# A nanobody against a Flavobacterium HMA domain-containing protein

A tryptophan, the only one in the target sequence, sits on a strand in the middle of the site studied here. The target is an HMA domain-containing protein from Flavobacterium, and the binder is a nanobody (VHH). All structures and outcomes below are model predictions, and none comes from an experiment.

Target sequence: MKQTNPQILVFKTDITELCSNCEVAKKLNTHPLINEWSIDTEDKDNILRIVTTNIVPQQIIQLVTESGHYCSEL

Starting nanobody: QVQLQESGGGLVQAGGSLRLSCAASGSTSGIYRMGWYRQAPGKEREFVATITNDGSTLYADSVKGRFTISRDNAKNTVYLQMNSLKPEDTAVYYCAVFYLASESEFRSTSYWGQGTQVTVSS

Predicted structure:
Amino acid sequence: MKQTNPQILVFKTDITELCSNCEVAKKLNTHPLINEWSIDTEDKDNILRIVTTNIVPQQIIQLVTESGHYCSEL
Amino acid sequence: QVQLQESGGGLVQAGGSLRLSCAASGSTSGIYRMGWYRQAPGKEREFVATITNDGSTLYADSVKGRFTISRDNAKNTVYLQMNSLKPEDTAVYYCAVFYLASESEFRSTSYWGQGTQVTVSS
Repeated sequence: MKQTNPQILVFKTDITELCSNCEVAKKLNTHPLINEWSIDTEDKDNILRIVTTNIVPQQIIQLVTESGHYCSEL
Repeated sequence: QVQLQESGGGLVQAGGSLRLSCAASGSTSGIYRMGWYRQAPGKEREFVATITNDGSTLYADSVKGRFTISRDNAKNTVYLQMNSLKPEDTAVYYCAVFYLASESEFRSTSYWGQGTQVTVSS
């Protein structure tokens, strides 16, 4: 039996402000396949780290770009 | 830190019903979403249902119309009512809570139960 390990995805973004009510945070909090996320705005690349059950990186990129932010996979 | 206690699994015949419960205790004020996930032998863990603080629900297509997620806010307890069970629903069901710690840096965390076995015989 294959054990399920969480998938970790990492992205460069232009998200510079942390906001619990902002559109990007709301989308990250409500997506059923996103288990954990963090944004390190002290990194020059504003690193978004996603722990996911089973999601392809393009779904994250679409979510973030639809919120008005740049996002590319690292 | 959050502790989870799952209950309600078991063996049931196809067409039957089960109700799963998951009680969250500890530092629960940061929980923004609770949910159920399942893993059948040889398969990846899959999403079943989630419920947010405001009561919004989301279901996997495979369980829509048969499963209902609900919560008791006073007890920080999430339930999964499973009706019209099929052998394909056989799996270990995991409760998950999703926690937002907003005080240091913007990040969410998840806590997972140990899982409860649901077996649906034909």

Residues are numbered sequentially along each chain, without an antibody numbering scheme. In the starting model, the binder's CDR3 ran along the target strand from N35 to I39, which holds that tryptophan, W37. CDR1 met the helix end at target N29, and framework and CDR2 residues gathered around target P32. Every mutation was made in the binder and judged against the current lead, initially the starting sequence.

## Design 1: L58M/F98L/E105P

L58M/F98L/E105P greatly strengthened predicted binding to the target. In CDR2, M58 lay against target P32, as the leucine had. In CDR3, F98 had rested on target N35, whereas the smaller L98 met N29 on the helix. E105 had made no lasting contact, but P105 packed against target L18, a reasonable pairing of nonpolar side chains. Binder Y32 also gained target T30, and binder T50 reached P32.

A closer fit at the helix and a stiffer CDR3 may both have helped, but the mutations arrived together and none could be credited alone. This became the current lead.

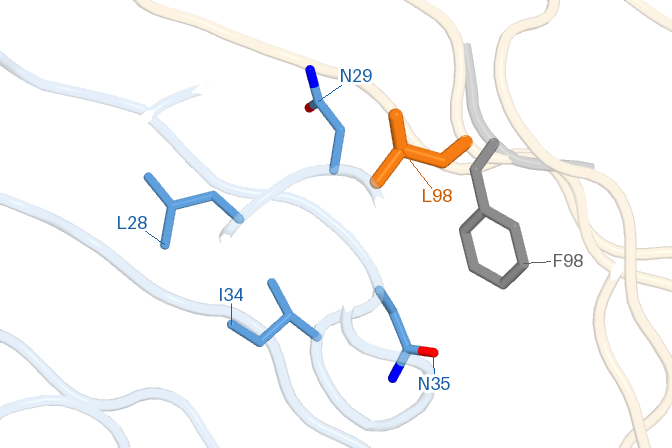
F98L near target L28, N29, I34 and N35, with the old side chain in gray, the new one in orange and target residues in blue. Each close-up shows one of several predicted models, with close polar atoms joined by dashes; only those that persist from model to model count as bonds in the text.

## Design 2: T52V/L98N

After T52V/L98N, the predicted affinity was much lower. V52 in CDR2 packed on target T30, which the threonine had only grazed. N98 gave up the leucine's packing on target N29 and hydrogen-bonded to the N35 backbone. Binder Y32 gained a hydrogen bond to N29 but left T30, and framework E44 and R45 lost target N54 and T53. The new hydrogen bonds may have been poor compensation for putting a polar group in place of leucine, though V52 could not be cleared of blame.

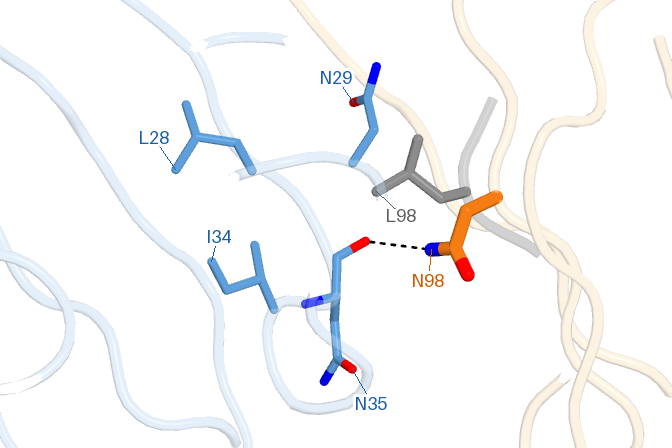
L98N beside target L28, N29, I34 and N35.

## Design 3: L98F/L100R/P105S

With L98F/L100R/P105S in place, predicted binding fell sharply. In the current lead, L98 and L100 both packed on target N29, and P105 on L18. The mutant could not be placed reliably on the target, so its contacts were unknown. It had altered nonpolar contacts at both ends of the CDR3 footprint, adding bulk, charge and flexibility, any of which might have mattered.

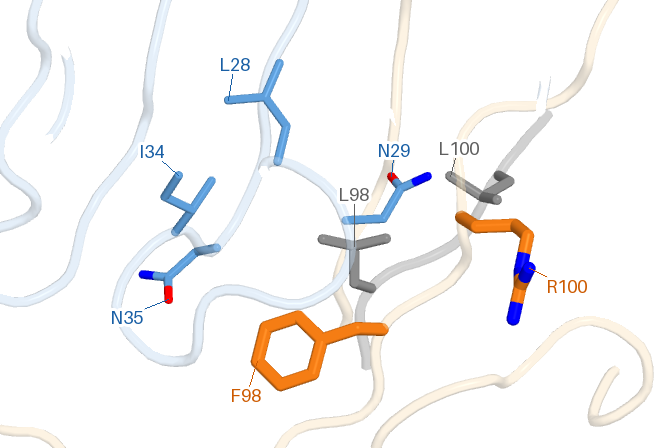
L98F and L100R with target L28, N29, I34 and N35.

## Design 4: F106Y

Once F106Y was introduced, the nanobody was predicted to be neither a tighter nor a weaker binder. F106 in CDR3 had packed against target T16, E17, L18, I39 and T41, with a main-chain hydrogen bond to I39. Tyrosine kept that bond and the packing on E17, L18 and T41, but lost the rest, and binder P105 slipped off L18. This partly polar patch seemed to accept either ring. The current lead was retained.

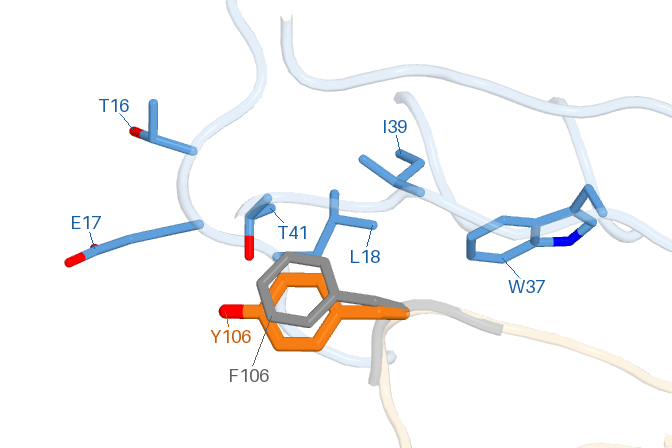
F106Y among target T16, E17, L18, W37, I39 and T41.

## Design 5: Y32L

Y32L weakened predicted binding. The CDR1 tyrosine had covered target N29 and T30, whereas leucine only brushed N29. Contacts shifted elsewhere too: binder R33, T52 and F106 gained target P32, T30 and S20, respectively, while R45, P105 and F106 lost T53, L18 and E17. The broad ring probably covered the helix end in a way the shorter, branched side chain could not.

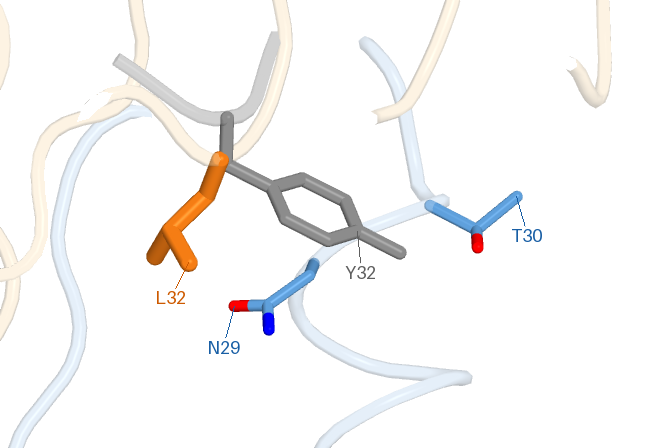
Y32L next to target N29 and T30.

## Design 6: L98F/T109V

After L98F/T109V, the computed affinity was far lower. Phenylalanine at 98 left target N29 for N35, as in the starting model. Position 109 in CDR3 remained marginal, with threonine skimming target E36 and valine skimming N35 and E36. Binder Y32 lost T30, R45 lost T53 and P105 lost L18. This partial reversal of design 1 suggested that leucine seated the binder better, although the valine may have contributed.

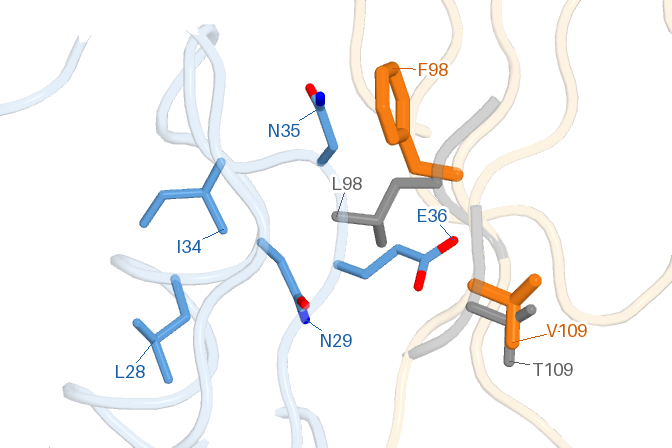
L98F and T109V with target L28, N29, I34, N35 and E36.

## Design 7: L98T/P105V

With L98T/P105V in place, modelled binding dropped steeply. No dependable complex emerged to show what became of the packing on target N29 and L18. Threonine is shorter and more polar than leucine, and valine lacks proline's backbone restraint, so either could have unsettled CDR3.

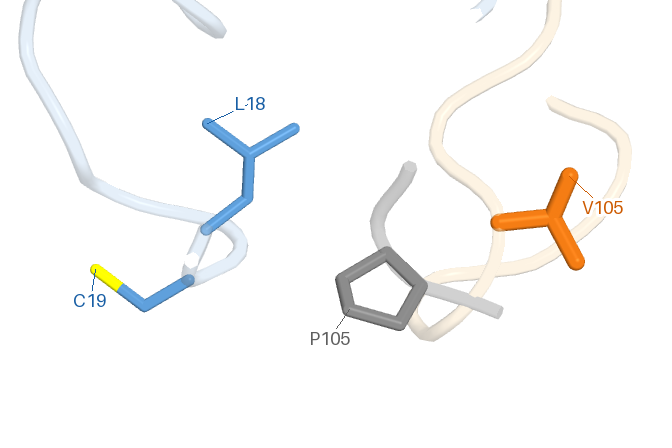
P105V beside target L18 and C19.

## Design 8: L98M/F106L

Once L98M/F106L was introduced, the nanobody became a much weaker binder in the prediction. Its position on the target was uncertain. Both replacements were hydrophobic, which suggested that hydrophobicity alone could not reproduce the fit of L98 on target N29, of F106 between L18 and T41, or of both.

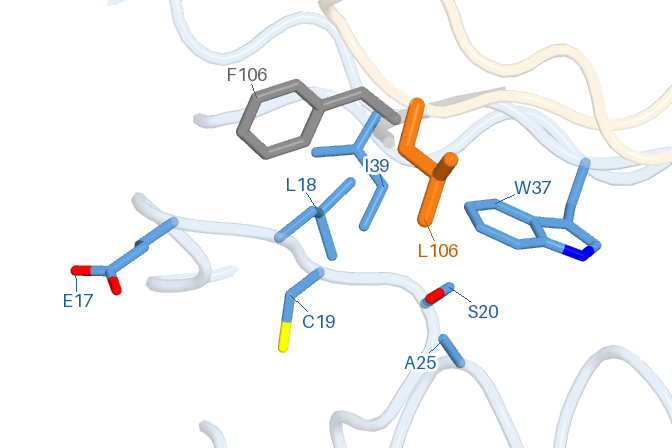
F106L with target E17, L18, C19, S20, W37 and I39.

## Design 9: R33F/F106I

R33F/F106I severely weakened predicted binding, and the model settled on no trustworthy arrangement. R33 in CDR1 had hydrogen-bonded to the backbone of target N29, H31 and I34 and packed on T30. Arginine suits the carbonyls left exposed where a helix ends, and a phenylalanine side chain cannot donate such bonds. The ring at 106 was removed at the same time, so the cost could not be divided.

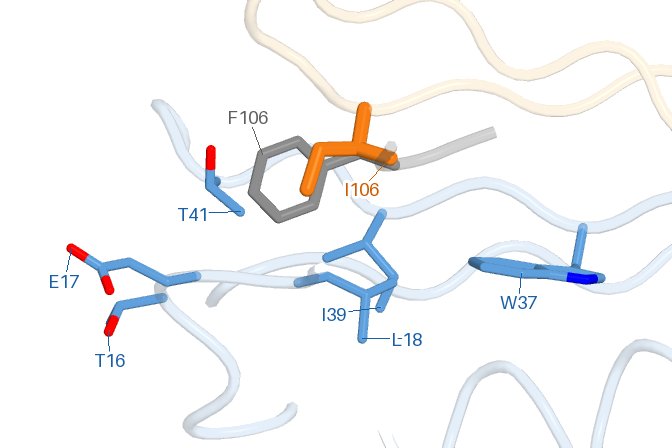
F106I among target T16, E17, L18, W37, I39 and T41.

## Design 10: Y32K/R33K

After Y32K/R33K, the expected affinity was much lower. K32 still touched target N29 but no longer T30. K33 kept the hydrogen bonds to the H31 and I34 backbone, while losing the one to N29 and the packing on T30. Binder Y37 and T52 picked up contacts, but E44 and R45 lost target N54 and T53, and S108 lost a hydrogen bond to W37. Positive charge at 33 may have been insufficient without arginine's wider spread of donors, although losing Y32 had already been costly in design 5.

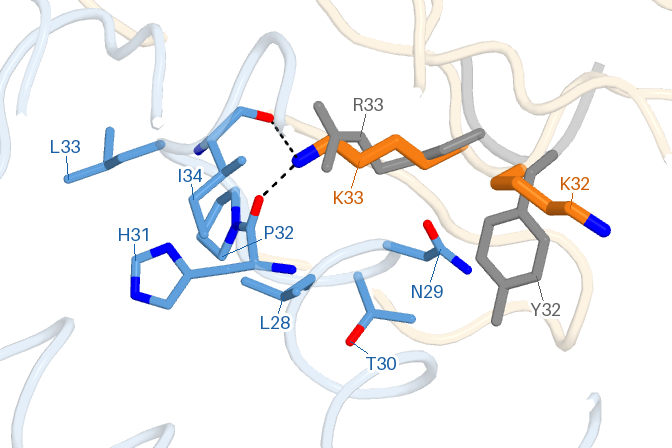
Y32K and R33K along target L28 to I34.

## Design 11: S110D

With S110D in place, predicted binding fell heavily. S110 in CDR3 had packed on target E36 and hydrogen-bonded to it through both backbone and side chain. The aspartate variant gave no credible complex. The likely reason was that a small hydrogen-bond donor had been replaced by a negative charge facing a glutamate.

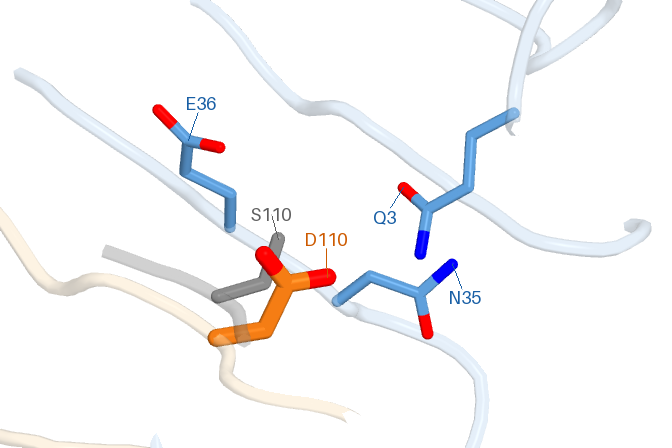
S110D near target Q3, N35 and E36.

## Design 12: F106Y/T109Q

Once F106Y/T109Q was introduced, the nanobody became a tighter binder in the prediction. Y106 packed on target E17, L18 and T41 and kept the main-chain bond to I39, as in design 4, but now also hydrogen-bonded to the L18 backbone. Q109 only skimmed target N35 and E36, and binder Y37 gained T53.

Because F106Y alone had been neutral, the gain appeared to need Q109, either by itself or together with the tyrosine. Its faint contacts did not explain how. This became the current lead.

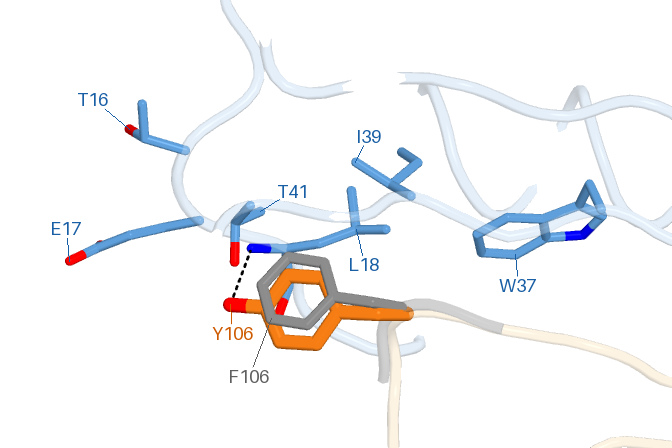
F106Y with target T16, E17, L18, W37, I39 and T41.

## Design 13: A101P

A101P strengthened predicted binding. Neither alanine nor proline at this CDR3 position held a persistent contact with the target, so contacts offered no explanation. Proline may have restrained the loop near its bound shape. The mutation was carried forward into the current lead.

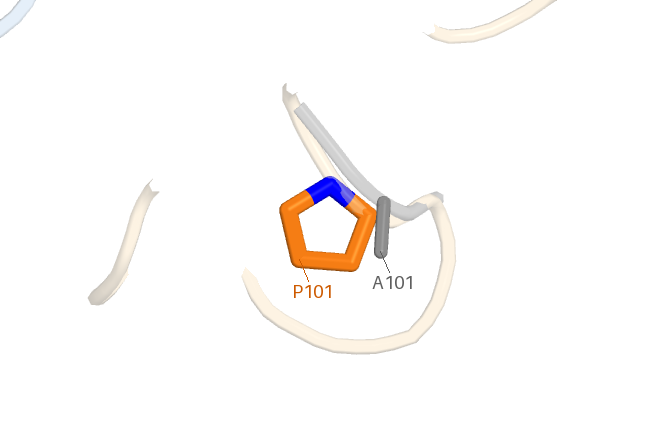
A101P, with no target residue close enough to be drawn.

## Design 14: L98I

After L98I, the predicted affinity was lower. Isoleucine packed on target N35 in place of N29. Binder T50 lost target P32 and S110 lost its packing on E36, while Q39 gained Q3. Since the two side chains are isomers, this single mutation pointed to shape: branching nearer the backbone seemed to fit less well. L98 stayed.

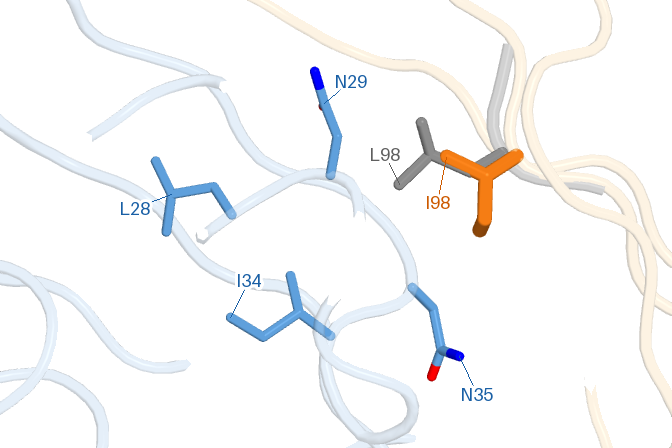
L98I beside target L28, N29, I34 and N35.

## Design 15: Y106R

With Y106R in place, computed binding fell. Arginine kept the packing on target L18 and T41 and the main-chain bond to I39, and added a hydrogen bond to T41. It lost the packing on E17 and the bond to the L18 backbone, and formed no salt bridge with E17. A rigid ring apparently served this patch better than a flexible cation.

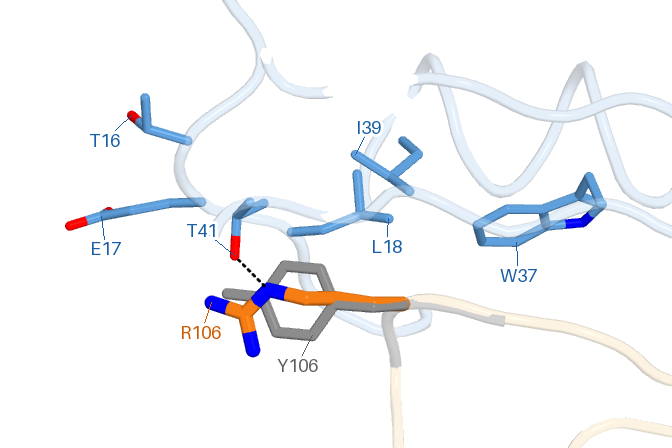
Y106R among target T16, E17, L18, W37, I39 and T41.

## Design 16: Y106M/R107N/S110N

Once Y106M/R107N/S110N was introduced, the nanobody was predicted to be a far weaker binder, with no reliable placement. The mutations removed the ring beside target L18, shortened the side chain that had lain on S38 and enlarged the one facing E36. Any of these could have disturbed the pairing of CDR3 with the target strand.

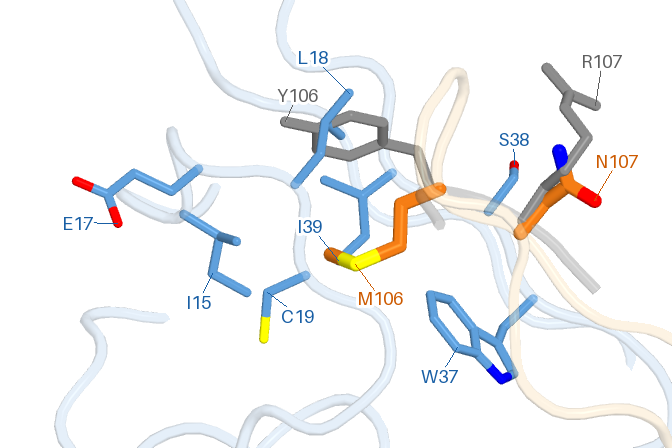
Y106M and R107N near target E17, L18, C19, W37, S38 and I39.

## The resulting nanobody

The best design overall was design 13, carrying L58M/F98L/A101P/E105P/F106Y/T109Q. Its interface was modelled with confidence, and its predicted binding was far stronger than that of the start.

Final sequence: QVQLQESGGGLVQAGGSLRLSCAASGSTSGIYRMGWYRQAPGKEREFVATITNDGSTMYADSVKGRFTISRDNAKNTVYLQMNSLKPEDTAVYYCAVLYLPSESPYRSQSYWGQGTQVTVSS

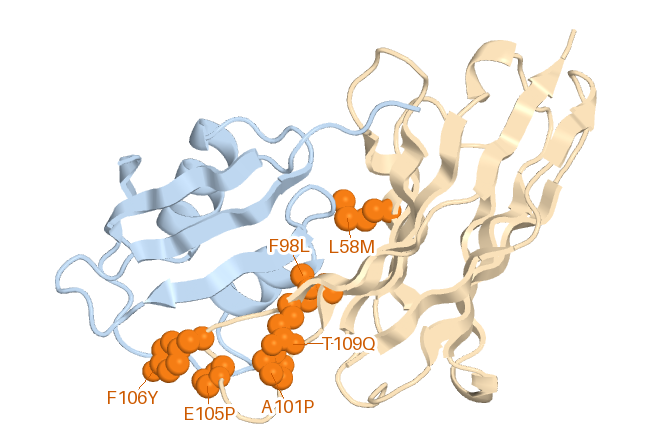
The whole final complex, with the target in pale blue, the binder in pale orange and side chains that differ from the start as orange spheres.

## What the target wants from a binder

Along the target strand, the predictions favored a CDR3 that hydrogen-bonded through binder 106 to I39, S108 to W37 and S110 to E36. Position 106 did best with an aromatic ring against target E17, L18 and T41, and 110 with its small, neutral serine.

At the helix end, they favored binder Y32 across target N29 and T30, R33 donating to the backbone, and leucine at 98 against N29, alongside L100. Binder Y37, F47, T50 and M58 surrounded target P32, though their individual worth was untested. Proline at 101 helped without touching the target, while P105 and Q109 were supported only in combination with other mutations.

The clearest things to avoid, by these predictions, were a negative charge facing target E36, leucine in place of the ring at binder 32, isoleucine at 98 and arginine at 106. Every other departure from L98, R33 or an aromatic 106 also fared poorly, but always alongside other mutations.